# Mutating a minibinder against isopentenyl-diphosphate delta-isomerase

The binder covered an exposed strand and the neighbouring helices of isopentenyl-diphosphate delta-isomerase from an FCB group bacterium. Arginines project along the strand, while the helices offer a largely nonpolar surface with charged residues at its edge. The 67-residue starting design paired its fourth strand with the target strand and laid its helix alongside. Every structure and binding effect described here was computed, not measured.

Target: MTSSVEWLTLVDAHDRPVGVAEKLSVHRDGRLHRAFSVVVVDAQGRWLLQRRAADKYHAGGLWSNTCCGHPRPHEATPVAARRRLGEEMGLTLVLVPAFRFRYRARLNNGLVEHEWDHVFVAFADDAPRPDPREVSDWCWVDPSALDRAVRSDGAAFTPWFRILLAPLRAWLAARRPS

Starting design: MIKIVIDEIDGKKIGTAYYKNKNGNDVTIKVTIDIKSGRVTEVEVTEMDSSDIEILITFMLLLFLIK

The predicted pose of the binder on its target:
């Protein structure tokens, strides 16, 4: 019951592992750590968004990409992304690595996100089966509507989603198989 | 007020924007694009607030117009 301690992988500015630290202390001190984000895209090009449960450790109640989280120490980042997609959204999908991004953002509750975030994409039409303890809502949204929503009501979205949106749209536009 | 530098190094196009945001913070947005695939591989933003989203979107559009 008391094993709620979660350990994160600390990284340097070049995304190289340099240690481990407890999740709350990492976000309290703004330490640079590894994370991942997953976006599921359907055949119509819509993105699967989730609304974070209100009581999550930070950014509760905000809309975000399909799934995100942190690899455990010694866990390969793609493995962590697949694991969390299954746990959080009930989906088992092939993940395509897209790009990574680093950002620092202050959150409303005094915590700080400072991450090298690895972005993955999956292509599927499957409806999610979310864990209601972590996810309060979900929907498929056209990315042009998302672009307008983030620009007009950015406070409704997680900081990392607001950052990844334009780069991922660009990545998807260029991805056509040869 | 916004300084933009574009470099090509080792098959990558690296666009960097430097500016001071509305809160007085110095912001750097760096975007790395693999030239062969045309795909974004890396993005870095030093300090992020809501006013910086518009600049990121505009900078992304600019980078894909300049070939």
């Amino acid at each position: 019951m008391t094993s709620s301690v979660e350990w994160l992988t600390l990284v340097d500015a070049h995304d190289r592992p340099v240690g481990v630290a407890e999740k709350l202390s990492v976000h309290r001190d703004g330490r640079l750590h590894r994370a991942f984000s997953v976006v599921v895209v359907d055949a119509q090009g819509r993105w699967l968004l989730q609304r974070r449960a209100a009581d999550k450790y930070h950014a509760g109640g905000l809309w975000s990409n399909t799934c995100c989280g942190h690899p455990r120490p010694h866990e390969a980042t793609p493995v962590a992304a697949r694991r969390r997609l299954g746990e959080e959204m009930g989906l088992t999908l092939v993940l395509v690595p897209a790009f990574r991004f680093r950002y620092r953002a202050r959150l409303n509750n005094g915590l700080v996100e400072h991450e090298w975030d690895h972005v993955f994409v999956a292509f599927a039409d499957d409806a999610p089966r979310p864990d209601p303890r972590e996810v309060s809502d979900w929907c498929w949204v056209d990315p042009s509507a998302l672009d307008r929503a983030v620009r007009s009501d950015g406070a409704a979205f997680t900081p990392w989603f607001r950052i990844l949106l334009a780069p991922l749209r660009a990545w998807l536009a260029a991805r056509r198989p040869s | 007020m916004i300084k933009i530098v574009i470099d090509e190094i080792d098959g990558k196009k690296i666009g960097t924007a430097y500016y001071k945001n509305k809160n007085g913070n110095d912001v750097t947005i760096k975007v790395t694009i693999d030239i062969k695939s045309g795909r974004v591989t890396e993005v870095e933003v030093t300090e992020m607030d809501s006013s910086d989203i518009e600049i990121l979107i505009t900078f992304m559009l600019l980078l894909f117009l300049i070939k």

Mutations always refer to the binder, and residues numbered above 67 belong to the target.

## 1. M48F + I55F

Binder loop residue M48 made a backbone hydrogen bond with target R104 and rested on I163, while I55, in the helix, had no lasting target contact. Predicted binding was essentially unchanged. F48 reproduced the methionine's contacts and F55 stayed off the target, so the rings appeared to add little here. Neither was kept.

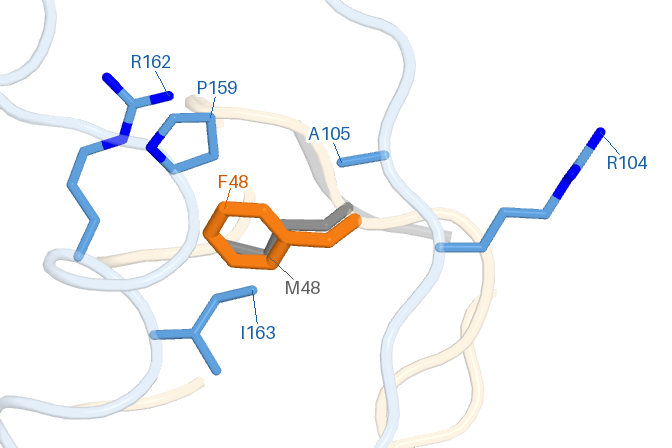
M48F near target R104, P159, R162 and I163, with the old side chain in gray, the new one in orange and target residues in blue. The close-ups each come from a single predicted structure, whose polar contacts are dashed; the text follows the consensus of the predictions, so the two can differ.

## 2. R39Y + V43I

Loop residue R39 lay against target W171, A174 and R175. V43, in the pairing strand, hydrogen-bonded to the backbone of R100 and R102 and touched P167. The modelled interaction became much weaker, and the pair was dropped. Y39 and I43 retained these contacts, and I43 also reached F99 and F101, so the contacts did not explain the loss.

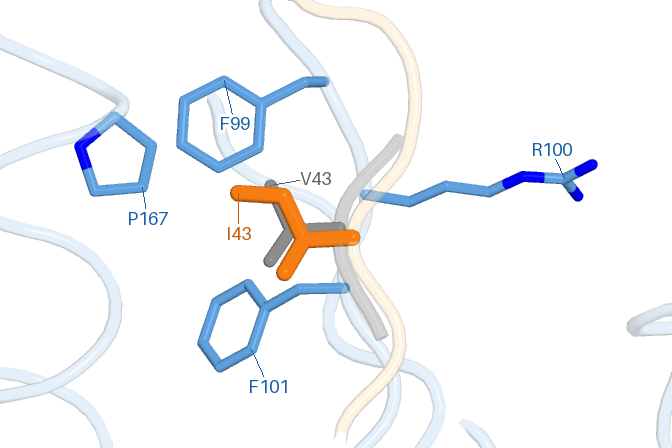
V43I beside target F99, R100, F101 and P167.

## 3. R39L + M48F

R39 sat on target W171, A174 and R175, and M48 on I163. Predicted binding improved, making this the best design so far, with both mutations carried forward. L39 kept the arginine's partners, while F48 now spread across P159, R162 and I163. Leucine plausibly suited the tryptophan and alanine while removing a positive charge near R175. M48F had brought no gain in design 1, which pointed to R39L or the combination.

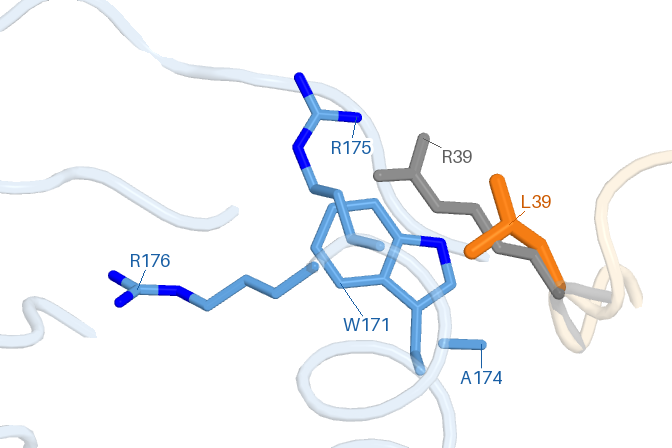
R39L with target W171, A174, R175 and R176.

## 4. F48L + I57N

F48 covered target P159, R162 and I163, and helix residue I57 leaned on R151. Predicted binding was reduced, and neither mutation was retained. L48 kept the backbone bond to R104 but packed only against I163, while N57 touched A166 in place of R151. Lost nonpolar coverage at either position could have been responsible.

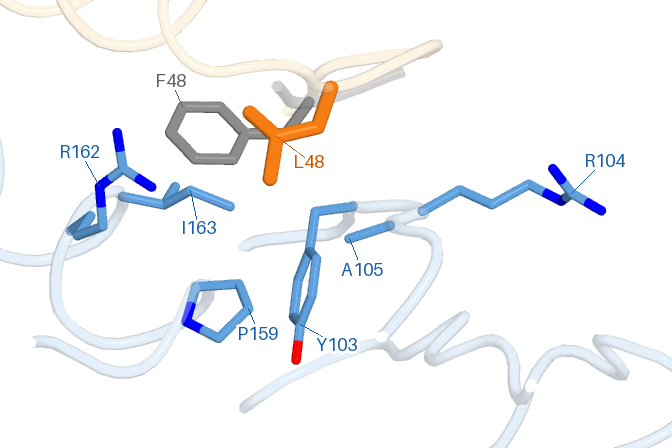
F48L among target Y103, R104, A105, P159, R162 and I163.

## 5. T41S + L56H

Strand residue T41 bonded to target R100 through its backbone, and L56, in the helix, contacted I163. The modelled interaction grew stronger, and both mutations joined L39 and F48 in the best design so far.

S41 preserved the backbone bond. H56 hydrogen-bonded to D147 and nestled against V150, R151, L165 and A166, while binder V43 gained contact with F99 and V45 with I163. A ring able to both pack and hydrogen-bond seemed well matched to this mixed patch, although its effect was not separated from that of T41S.

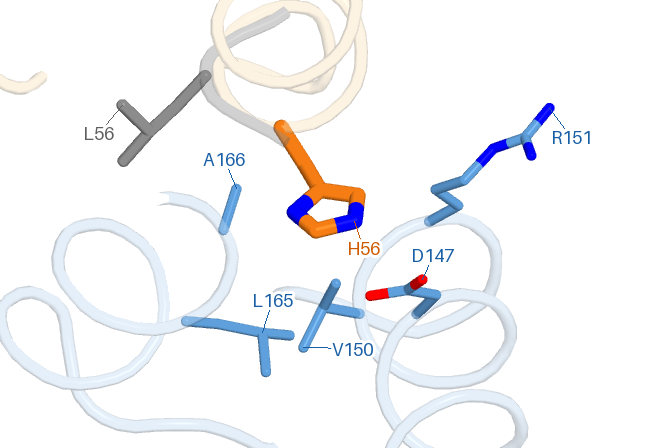
L56H near target D147, V150, R151, L165 and A166, with the old binder overlaid on the new pose.

## 6. D7E + F59M

D7, in the binder's first strand, made no stable target contact, whereas helix residue F59 lay over target I163, A166 and P167. Predicted binding was reduced, so both mutations were discarded. Neither new side chain held a steady contact, and H56 lost its bond to D147. The helix may have been less well seated in this combination.

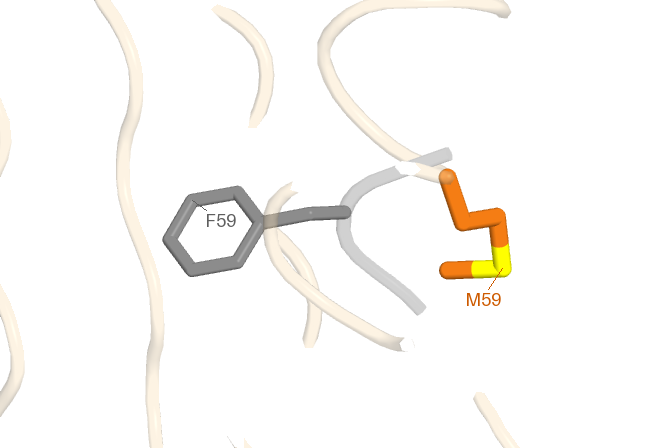
F59M, with the old binder overlaid on the new pose and no target residue near enough to draw.

## 7. L39K + F48E

L39 rested on target W171, A174 and R175, and F48 on A105, P159, R162 and I163. The modelled interaction weakened sharply, and the pair was rejected. K39 retained only W171. E48 formed a salt bridge with R162 but left A105 and P159, and the pose shifted, bringing binder E54 near the like-charged D147. The salt bridge apparently could not offset putting charges at two packing positions.

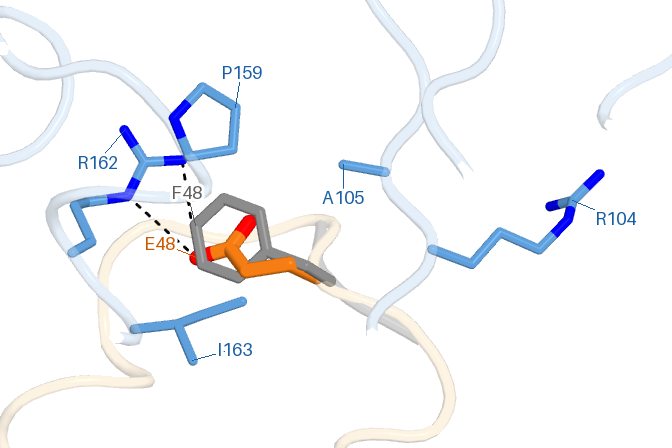
F48E against target R104, A105, P159, R162 and I163.

## 8. S41T + H56Q

S41 made a backbone bond with target R100, while H56 bonded to D147 and packed around V150 and R151. Predicted binding stayed about the same, and S41 and H56 remained. T41 kept the backbone bond. Q56 touched V150 and R151 and hydrogen-bonded to the backbone of R162. Since threonine was back at 41 without an evident cost, a neutral polar residue at 56 looked the likelier source of the gain in design 5, with the D147 bond replaceable.

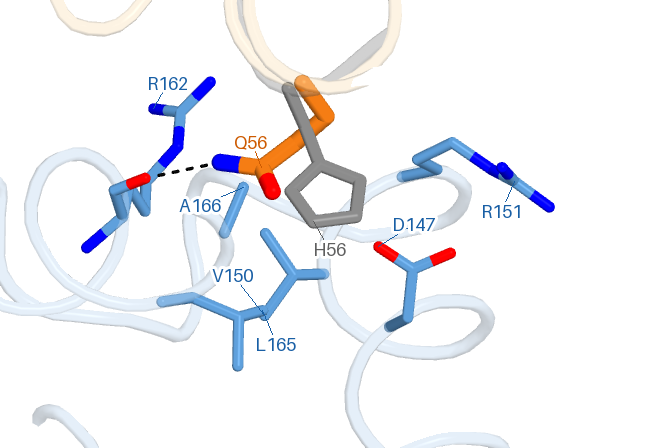
H56Q with target D147, V150, R151, R162, L165 and A166.

## 9. F48E + H56E

F48 occupied the target patch around P159 and I163, and H56 the one around D147 and V150. Predicted binding was reduced, and the glutamates were not kept. E48 retained much of the packing and formed a salt bridge with R162. E56 formed one with R151 but gave up the histidine's other contacts. Charge pairing was probably a poor trade for ring packing, since burying a carboxylate means stripping away its water.

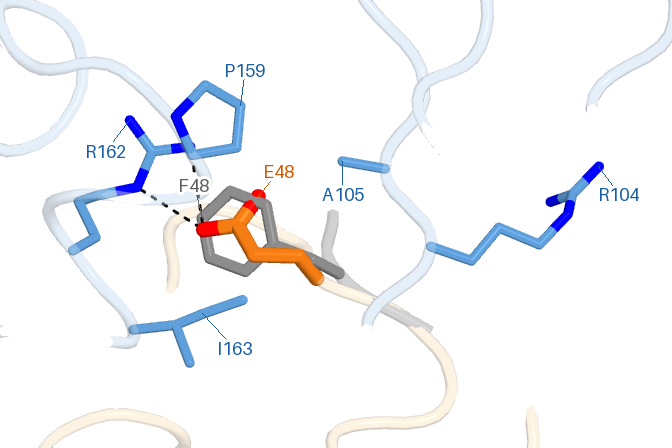
F48E next to target R104, A105, P159, R162 and I163.

## 10. L39G + E47Q

L39 contacted target W171, A174 and R175, and loop residue E47 formed a salt bridge with R104. A large reduction in predicted binding ruled this pair out. G39 only grazed A174, and Q47 made a hydrogen bond to R104 in place of the salt bridge. Binder V43 also lost F99 and F101. Removing a side chain and a charge may have loosened both ends of the paired strand.

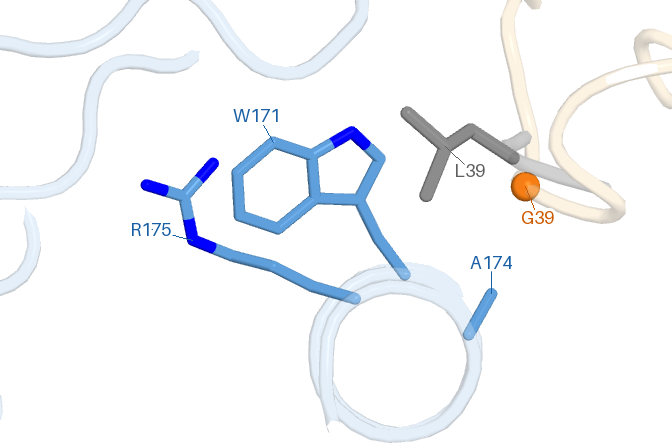
L39G facing target W171, A174 and R175.

## 11. L39I + E42D

L39 packed against target W171, A174 and R175, while strand residue E42 paired with R100 and touched W116. The modelled interaction was far weaker, and both mutations were dropped. I39 reached only W171, and D42 kept the salt bridge but lost W116. Both swaps preserved chemical character, suggesting that branching at 39, length at 42, or both mattered.

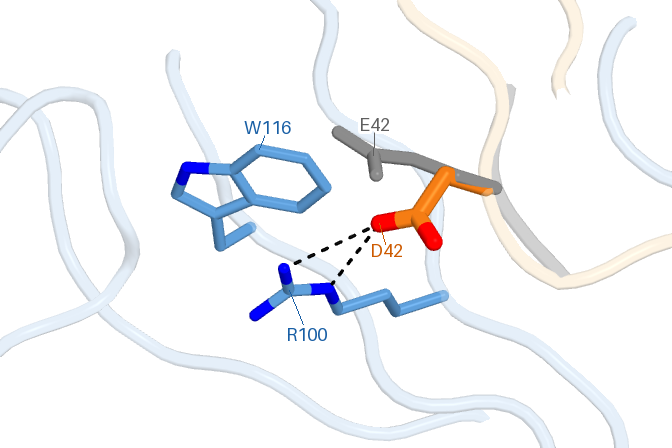
E42D with target R100 and W116.

## 12. E42Y + V43M

E42 engaged target R100 and W116, and V43 sat against F99, F101 and P167. Predicted binding was greatly reduced, so the pair was set aside. Y42 touched W116 but could not form the salt bridge. M43 held its backbone bonds while exchanging F99 for I163, which binder V45 no longer touched. The missing charge and the rearranged packing could each have contributed.

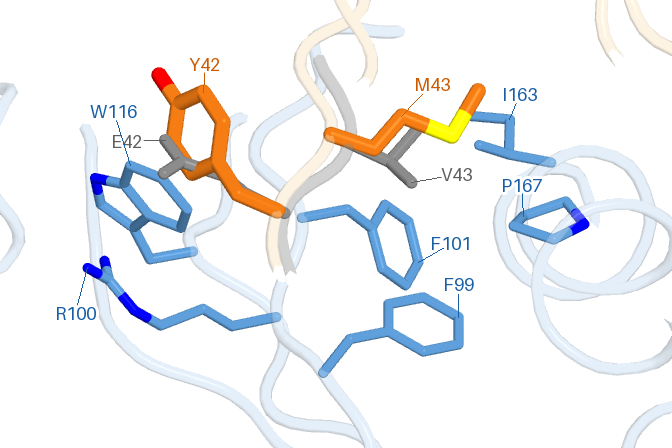
V43M and E42Y among target F99, R100, F101, W116, I163 and P167.

## 13. F48R + F59H

Both phenylalanines touched target I163, with F48 extending toward P159 and R162 and F59 toward A166 and P167. The modelled interaction became much weaker, and both phenylalanines stayed. R48 preserved the packing partners but put a positive charge close to R162. H59 left its nonpolar patch and merely brushed R151. Repulsion and lost packing were both plausible causes.

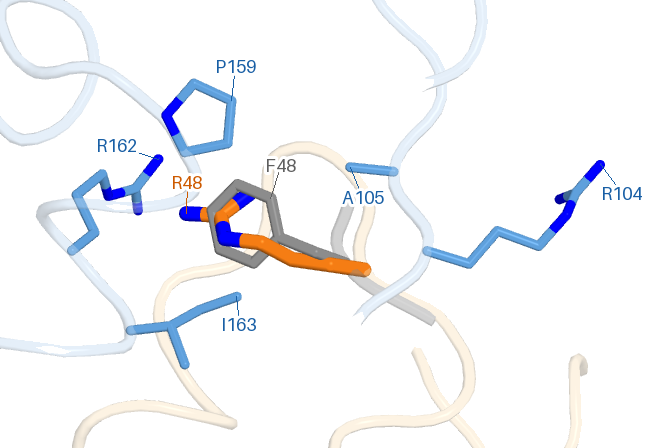
F48R beside target R104, A105, P159, R162 and I163.

## 14. T46I + F48R

Loop residue T46 made only glancing contact with target R104, while F48 bonded to that residue's backbone and covered the adjacent patch. Predicted binding was again sharply reduced, and neither mutation was adopted. I46 just reached R102, and R48 lost both the packing and the backbone bond. Arginine at 48 had now accompanied large losses with different partners, suggesting a poor match to this arginine-flanked site.

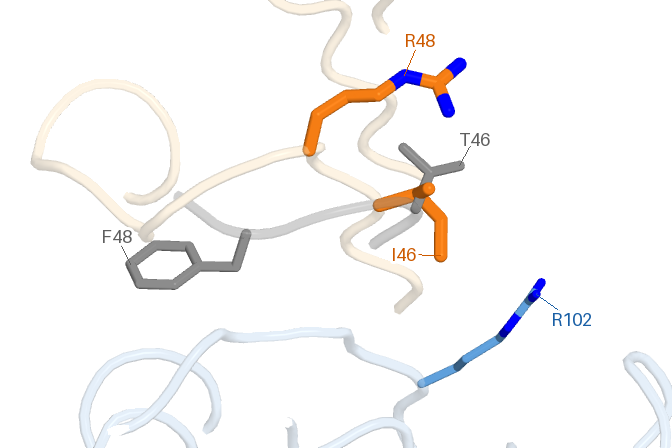
F48R and T46I near target R102, with the old binder overlaid on the new pose.

## 15. V40I + V43M

V40, just before the pairing strand, touched target F99 and W171, and V43 touched F99, F101 and P167. The modelled interaction weakened, so the valines were retained. I40 traded W171 for P167, and M43 again traded F99 for I163. Together with designs 2 and 12, this hinted that anything larger than valine at 43 fitted poorly, though that change was never made alone.

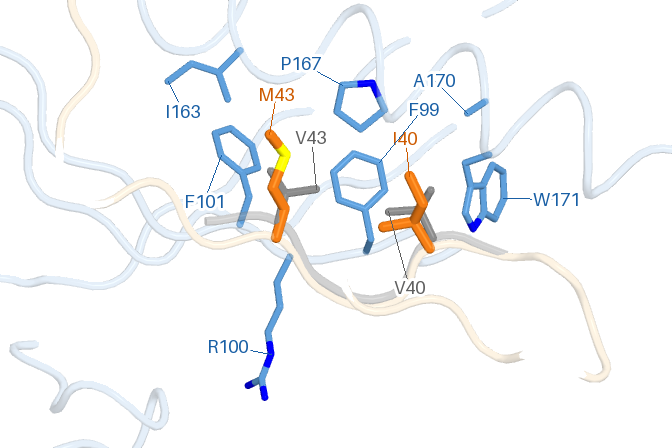
V43M and V40I among target F99, R100, F101, I163, P167, A170 and W171.

## 16. V45A + H56N

Strand residue V45 packed on target Y103 and I163, and H56 spanned the patch from D147 to A166. Predicted binding was reduced substantially, and the pair was discarded. A45 kept only its backbone bond to R102, and N56 only hydrogen-bonded to R151. Both side chains were probably too short to fill their sites, and given design 8, polarity alone seemed insufficient at 56.

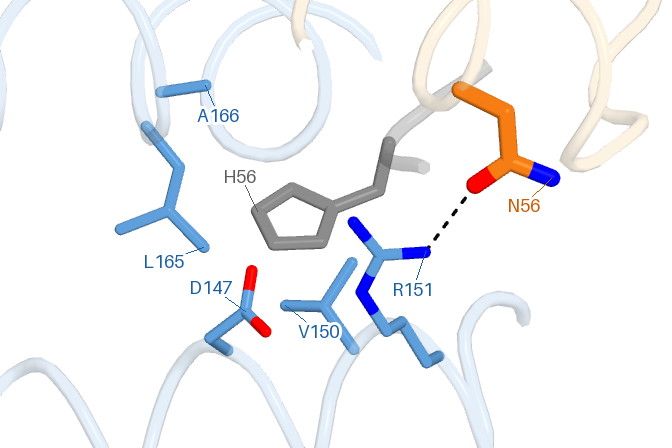
H56N with target D147, V150, R151, L165 and A166.

## 17. F48M + M60L

F48 lay over target A105, P159, R162 and I163, and helix residue M60 touched A166. The modelled interaction got weaker, and neither change was kept. M48 had the same partners as the ring, but L60 made no lasting contact and H56 lost its bond to D147. The cost could have come from the helix or from a more flexible side chain at 48.

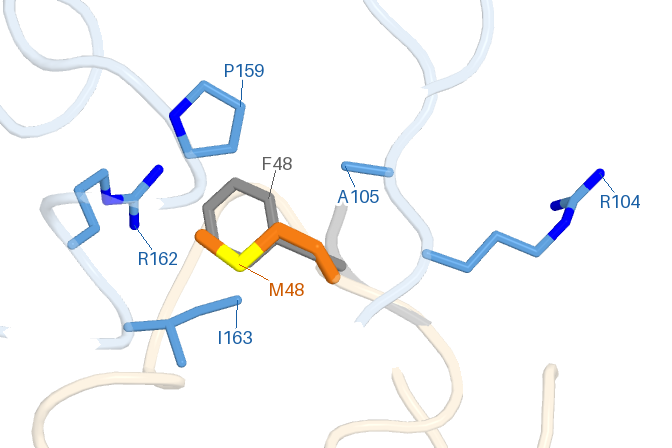
F48M against target R104, A105, P159, R162 and I163.

## 18. V45L + F59M

V45 contacted target Y103 and I163, and F59 contacted I163, A166 and P167. Predicted binding was effectively unchanged, and the mutations were not carried forward. L45 still touched I163, and M59 held A166 and P167, unlike in design 6. Both positions seemed to tolerate another sizeable nonpolar residue as long as it stayed on the target.

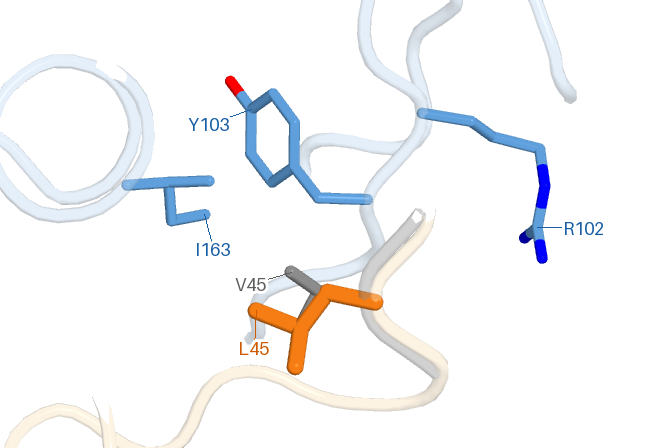
V45L beside target R102, Y103 and I163.

## What this target wants from a binder

The best design overall was design 5, carrying R39L + T41S + M48F + L56H. Its interface was modelled with confidence, and its predicted binding was improved over the start.

Final design: MIKIVIDEIDGKKIGTAYYKNKNGNDVTIKVTIDIKSGLVSEVEVTEFDSSDIEIHITFMLLLFLIK

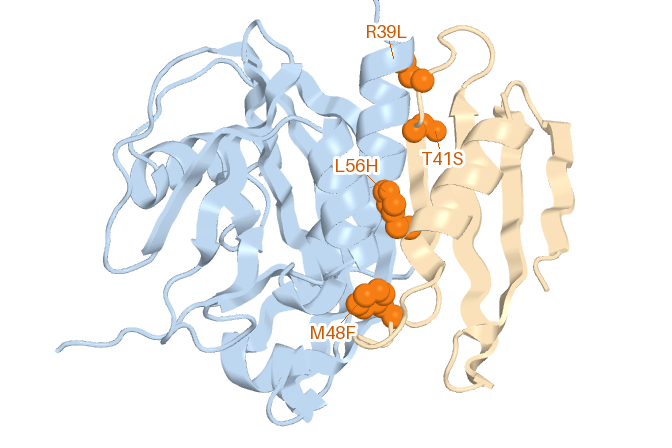
The final complex, with the target in pale blue, the binder in pale orange and side chains that differ from the start as orange spheres.

Because mutations came in pairs, preferences at single positions are inferences. The predictions favor backbone pairing of binder positions 41, 43, 45 and 48 with target R100, R102 and R104, whose side chains meet the glutamates at 42, 44 and 47. Serine or threonine serves at 41.

For packing, they favor leucine at 39 against target W171 and A174, valines at 40 and 43 against F99, valine or leucine at 45 against I163, and phenylalanine at 48 over P159 and I163. In the helix, they favor histidine or glutamine at 56, neutral and long enough to pack on V150 and R151 while hydrogen-bonding. Nonpolar residues at 59, 60 and 63 cover the surface around A166 and P167, with phenylalanine or sometimes methionine serving at 59.

The predictions argue against charges at 39, 48 or 56, even where a salt bridge forms, and against shortening or neutralizing the strand's acidic side chains. They also disfavor enlarging 43, shrinking 45 or 56, and replacing leucine at 39, even with isoleucine.